Point mutations in a nanobody against the ribonuclease P protein component

The target was the protein component of bacterial ribonuclease P.

Target sequence: MKTDGFLSKQHIRHAGEFDAVFKHGKRVSSGCFVLCYLTMERDYPRLGIVVSKRNCALAVNRNRIKRIIREQFRLKQHALHGIDLVVLLKSSTKKIGDQEQAEWLEKLFSQLIVHCSSPSLN

Starting nanobody sequence: QVQLQESGGGLVQAGGSLRLSCAASERIDDFLTIGWYRQAPGKEREFVATIAQEDITSYADSVKGRFTISRDNAKNTVYLQMNSLKPEDTAVYYCAATLLRGPDILEYWGQGTQVTVSS

Co-folded model of the target and the binder:
């Protein structure tokens, strides 16, 4: 079975690209996550993920969070246009269950789509 | 808050080498990006090199192949190895970092260190 349509070209690869999103991008935040995004002159979106050991100590949990993020990106990419998107874990997941984490991420991606479709996006 | 301290600057002949250090007051493995900018007299500050999570790097075209950025998380220090130096590399070199604090992405700068390359 083919995995999702998350192609190699859709990965943010260079430190300068992350830095540009951090310094010049817009942010949406809810729960323990931040979505930082920057409009680019491409016709497809790209994804970067930052999930630190400090905020999520166990690798199995970090990998599960990354999988949920990639799934949200894959399913919603047609509505993201040409943004560079970085998803960051901003606080500990220790007291947040797996289902709640997935719900926060789904909500945030839905909010992101509204922002990408809004005239207030500059 | 976060303090960044540069060292290793000085006077060097063209073709020579220097290694700059940037010591951070907090763990550098918590930074989103950390790197180097420079400002020559009468010019705007320009990007030199940066390192991000998972040791991915980026360099300005003018320094590619001559400069190497690296880090030592145990020493909370980022390095810029500068080889084959040219008079055009003369500038104040600044360490700069970005860090996530709550919902905010904050930017921090060091005081700068002078690099002078004589012909």
């Amino acid at each position: 079975m083919k995995t999702d349509g998350f192609l190699s070209k859709q990965h943010i690869r260079h430190a300068g690209e992350f830095d540009a999103v951090f310094k010049h991008g817009k942010r949406v935040s809810s729960g323990c996550f931040v979505l930082c995004y920057l409009t680019m002159e491409r016709d497809y979106p790209r994804l970067g993920i930052v999930v630190s050991k400090r905020n999520c100590a166990l690798a199995v949990n970090r990998n599960r969070i990354k999988r949920i993020i990639r799934e949200q990106f894959r399913l919603k990419q047609h509505a993201l246009h040409g943004i560079d998107l970085v998803v960051l874990l901003k606080s500990s997941t220790k007291k947040i269950g797996d289902q709640e984490q997935a719900e926060w991420l789904e909500k945030l991606f839905s909010q992101l789509i509204v922002h990408c479709s809004s005239p207030s996006l500059n | 808050q976060v303090q960044l301290q540069e060292s290793g600057g000085g006077l060097v002949q063209a073709g020579g080498s220097l290694r700059l250090s940037c010591a951070a007051s907090e763990r550098i493995d918590d930074f989103l990006t950390i790197g180097w900018y420079r400002q020559a007299p009468g010019k705007e500050r320009e990007f030199v090199a940066t390192i991000a999570q998972e040791d991915i790097t980026s360099y300005a075209d003018s320094v590619k192949g001559r400069f190497t950025i690296s880090r030592d998380n145990a020493k909370n220090t980022v390095y810029l190895q500068m080889n084959s130096l040219k008079p055009e590399d003369t500038a104040v070199y600044y360490c700069a970092a970005t860090l996530l604090r709550g919902p905010d992405i904050l930017e921090y700068w060091g005081q700068g260190t002078q690099v002078t390359v004589s012909s």

All structures and binding outcomes described here were predicted by computer, not measured.

The predicted effect of T98R on affinity was strongly beneficial. In the binder's CDR3, T98 had rested against target K23. Arginine kept that contact and also reached target D19, packing against it and forming a salt bridge. It brought a positive charge close to K23, however, and K23 lost its hydrogen bond to binder Y37 and its packing with binder E107, while binder L32 lost contact with target L88. The new pairing with D19 presumably outweighed these costs. This variant became the running best.

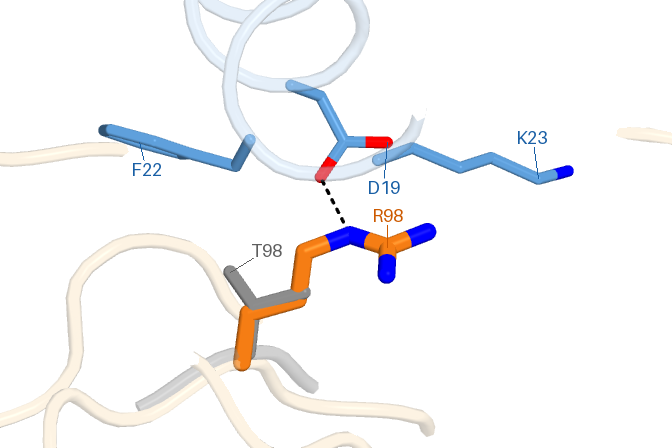
T98R beside target D19, F22 and K23, with the old side chain in gray, the new one in orange and target residues in blue. Each close-up shows one of several predicted models, with close polar atoms joined by dashes; the description keeps to bonds found in a majority of the models.

D104Y was judged likely to be highly detrimental to binding, relative to the running best. Binder D104, in CDR3, had only grazed target R27, and with tyrosine there the nanobody could not be placed reliably on the target. So light a contact did not readily explain the size of the loss, though a negative charge near R27 may have been useful. D104 was kept.

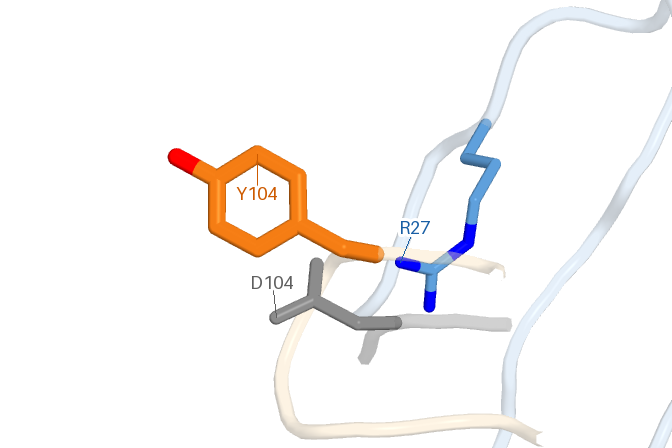
D104Y shown with target R27.

Following T57L, the binder was expected to hold the target much less tightly. T57, in CDR2, had lain just within reach of target H14 and A15, and the leucine variant gave no dependable model of the complex. A larger, purely hydrophobic side chain may have disturbed this stretch of CDR2, but the contacts did not establish a cause. The mutation was dropped.

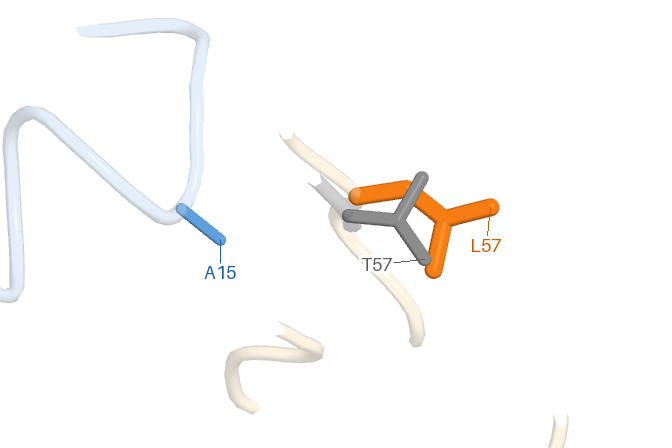
T57L shown with target A15.

In a word, the prediction for R98D was worse, and by a wide margin. Binder R98 had formed a salt bridge with target D19, whereas the aspartate variant had no well-defined binding position. Reversing the charge probably turned that attraction into repulsion. R98 stayed.

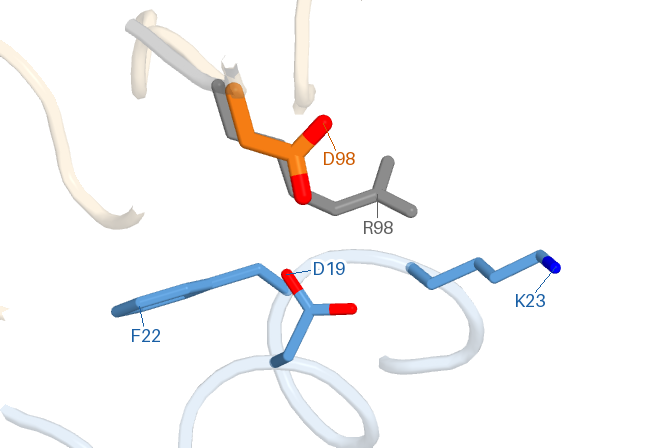
R98D laid onto the earlier design's pose, with target D19, F22 and K23.

In the E54Y variant, the modelled association with the target was far weaker than in the running best. Binder E54, in CDR2, had made a salt bridge with target K66. Tyrosine offered a bulky ring and no charge to pair with the lysine, and no convincing complex emerged. This suggested that the ion pair mattered, and E54 was retained.

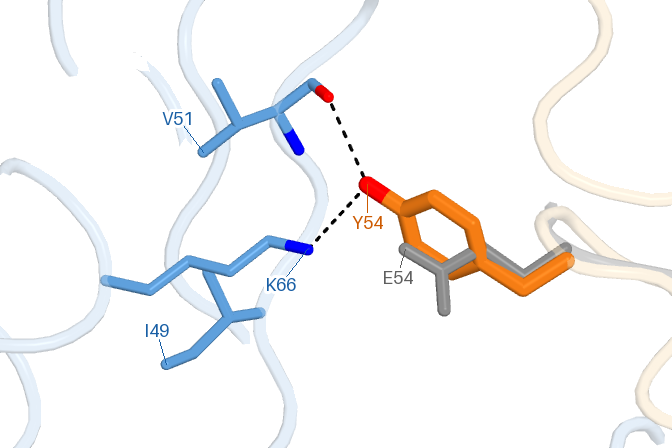
E54Y shown with target I49, V51 and K66.

Owing to L100K, the complex was predicted to weaken sharply. Binder L100, in CDR3, had nestled against target L88 and K90, but with lysine the nanobody's placement became uncertain. Leucine suits both another leucine and the hydrocarbon stem of a lysine, so the mutation probably spoiled hydrophobic packing while setting a like charge beside K90. It was not carried forward.

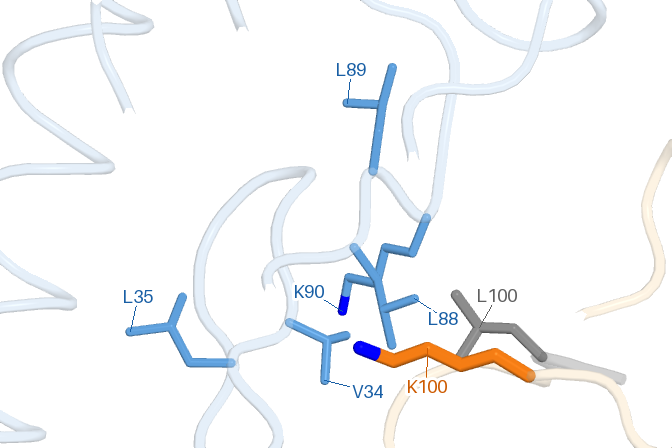
L100K laid onto the earlier design's pose, with target V34, L35, L88, L89 and K90.

The computed effect of T57S on affinity was detrimental. Serine brushed target H14 and A15 just as threonine had, and binder L32 even regained its contact with target L88, so the contacts did not account for the decline. Serine keeps threonine's hydroxyl but lacks its methyl branch, which may have helped to hold the local backbone in shape. The running best was unchanged.

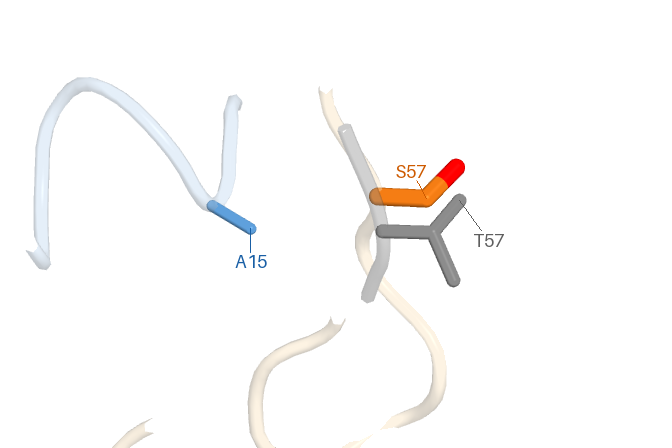
T57S shown with target A15.

Relative to the running best, T33K was expected to be very harmful to binding. Binder T33, in CDR1, had hydrogen-bonded to target D19 and fitted against both D19 and F22. Although lysine can pair with aspartate, this variant yielded no trustworthy bound structure. The site probably had room only for a short side chain, and binder R98 already supplied a positive partner for D19. T33 was kept.

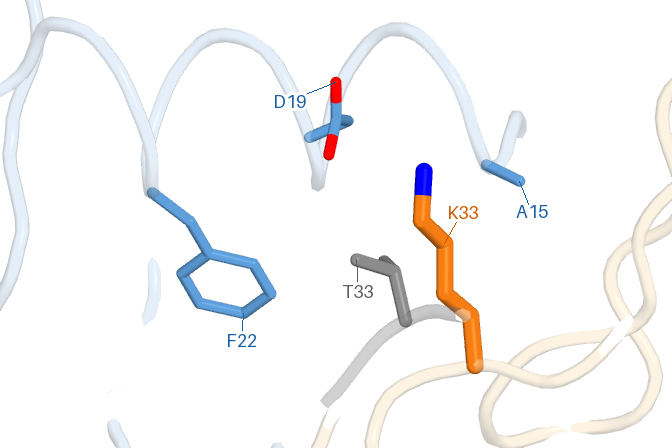
T33K shown with target A15, D19 and F22.

After L32H, the binder was predicted to grip the target far less tightly. L32, in CDR1, had leaned on the ring of target F22, and the histidine variant could not be positioned with any certainty. A more polar side chain was probably a poor substitute against this hydrophobic surface. The mutation was set aside.

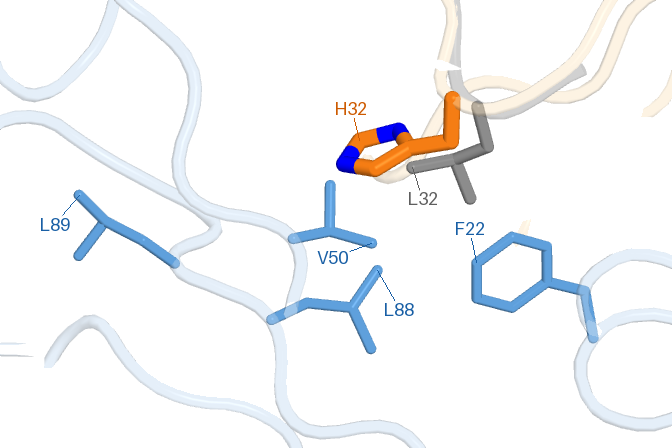
L32H shown with target F22, V50, L88 and L89.

The computed verdict on I34M, in one word, was better. Neither isoleucine nor methionine at this CDR1 position touched the target consistently, so direct contacts offered no explanation. This residue usually points into a nanobody's core, and the more flexible methionine may have let the neighbouring binder residues L32 and T33 settle more favorably. I34M joined T98R in the running best.

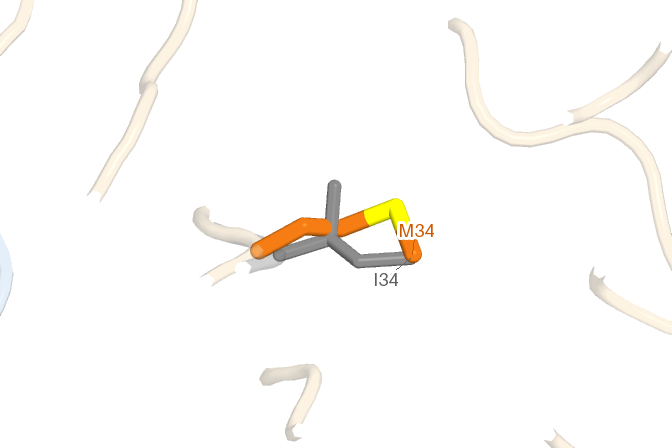
I34M, with no target residue close enough to be drawn.

With T57A, the modelled hold on the target was much weaker than in the running best. Alanine kept a glancing contact with target A15 and lost the one with H14, a small change for so large an effect. Leucine, serine and alanine had each fallen short of threonine, with serine suffering least. One possible reading was that both the hydroxyl and the branched shape of T57 supported CDR2. Threonine remained.

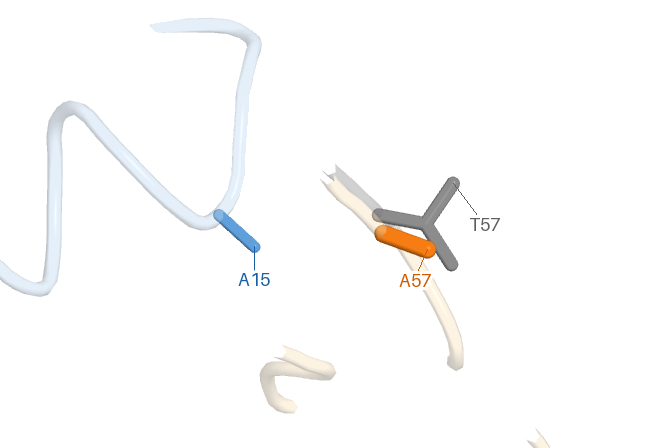
T57A shown with target A15.

As a result of I56L, the complex was predicted to strengthen. Binder I56, in CDR2, had touched target H14, A15 and F18, while leucine touched A15 and F18 without H14. The two side chains are the same size but branch at different carbons, so the gain may have come from a more comfortable fit against the target helix, even though no new contact appeared. I56L was carried forward with T98R and I34M.

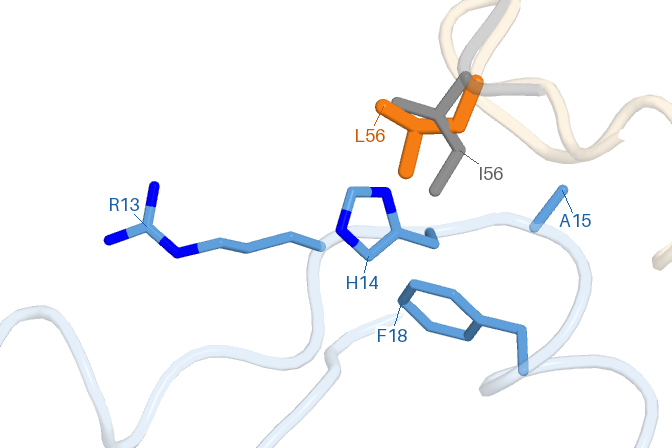
I56L shown with target R13, H14, A15 and F18.

When R98D was made on this updated running best, its predicted effect on affinity was again strongly detrimental. This time the contacts could be followed. Aspartate gave up the salt bridge to target D19 and put a negative charge next to it, pairing with target K23 instead. Binder E107 also gained a salt bridge to K23 and binder L32 met target L88, while binder P103 lost its backbone hydrogen bond to target R27. Satisfying K23 apparently could not make up for opposing D19, and R98 was retained.

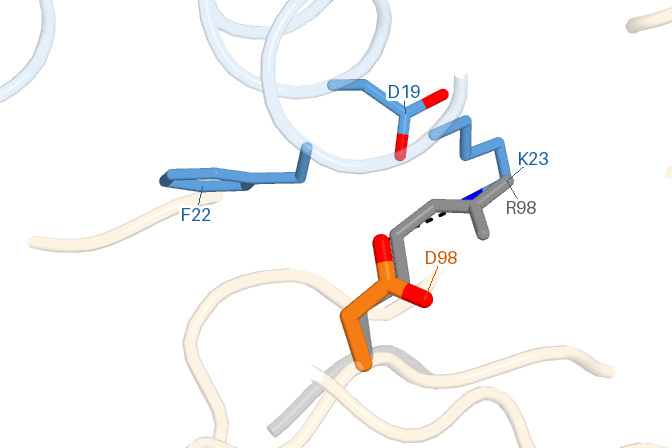
R98D shown with target D19, F22 and K23.

L32W was judged likely to impair binding severely compared with the running best. Where binder L32 had sat against target F22, tryptophan left the bound arrangement unresolved. Its double ring is largely hydrophobic but may simply have been too big for the space. Leucine stayed.

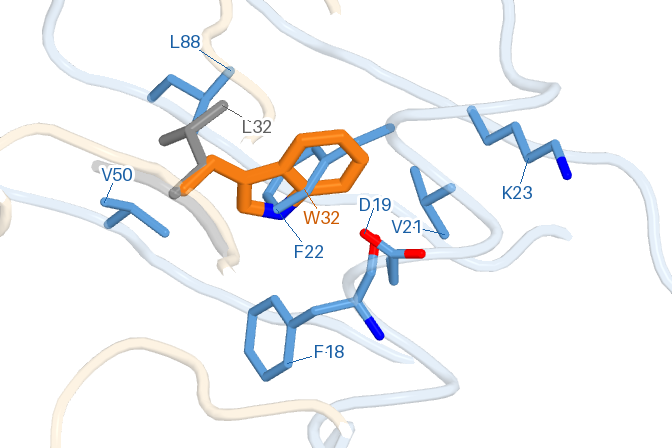
L32W laid onto the earlier design's pose, with target F18, D19, V21, F22, K23, V50 and L88.

Following L32Y, the nanobody was expected to bind much less tightly. Tyrosine kept leucine's contact with target F22, added F18 and V50, and hydrogen-bonded to D19, but the binder shifted on the target. Binder D29 now touched target K53, binder D30 hydrogen-bonded to the K53 backbone, and binder T33 met target A15. In exchange, D30 stopped packing against target R54, and T33 lost both its hydrogen bond and its packing with D19. The ring seemed to have displaced interactions worth more than those it created, and the mutation was not kept.

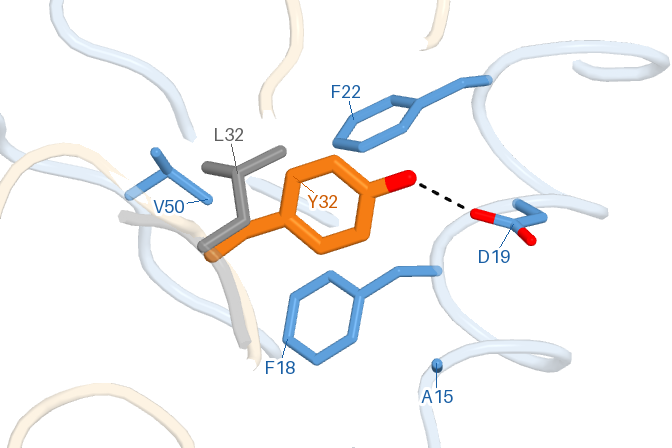
L32Y with the old binder laid onto the new pose, showing target A15, F18, D19, F22 and V50.

The highest-ranked design in the series was I34M+I56L+T98R. It was predicted to bind far better than the starting nanobody, and its interface was modelled with confidence.

Final nanobody sequence: QVQLQESGGGLVQAGGSLRLSCAASERIDDFLTMGWYRQAPGKEREFVATIAQEDLTSYADSVKGRFTISRDNAKNTVYLQMNSLKPEDTAVYYCAARLLRGPDILEYWGQGTQVTVSS

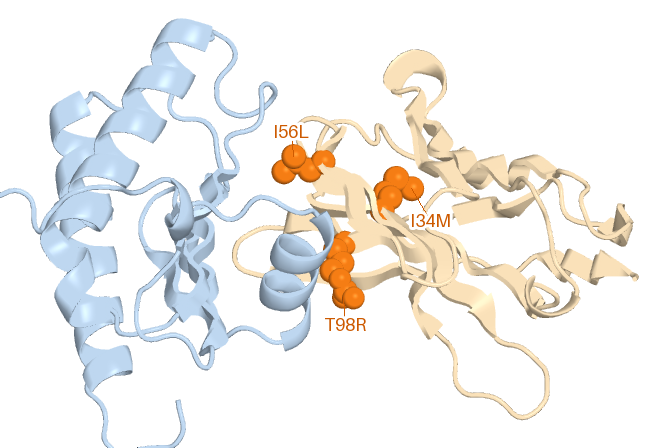
The whole final complex, with the target in pale blue, the binder in pale orange and the side chains that differ from the start as orange spheres.

Overall, the predictions favored a binder built around the target's helical stretch from A15 to K23, with D19 as its polar centre. D19 was best served by a salt bridge from arginine at binder position 98 and hydrogen bonds from the compact T33 and framework Y37. Around these, the preferred binder used medium-sized aliphatic side chains: L32 against target F22, L56 against A15 and F18, and L100 against L88 and K90. It also kept an acidic residue at position 54 facing target K66. Other contacts were present but untested, including binder D30 with target R54, binder T50, A52 and S58 around target A15, binder P103 with target R27, and binder I105 with target F22 and R27.

The predictions also favored binder M34, T57 and D104 over the alternatives tried, although these residues made little or no contact with the target. They argued against a negative charge at binder position 98, lysine at 33 or 100, aromatic rings at 32, and tyrosine at 54 or 104. Matching the charge of target D19 and fitting the surface around it appeared to count for more than simply adding contacts.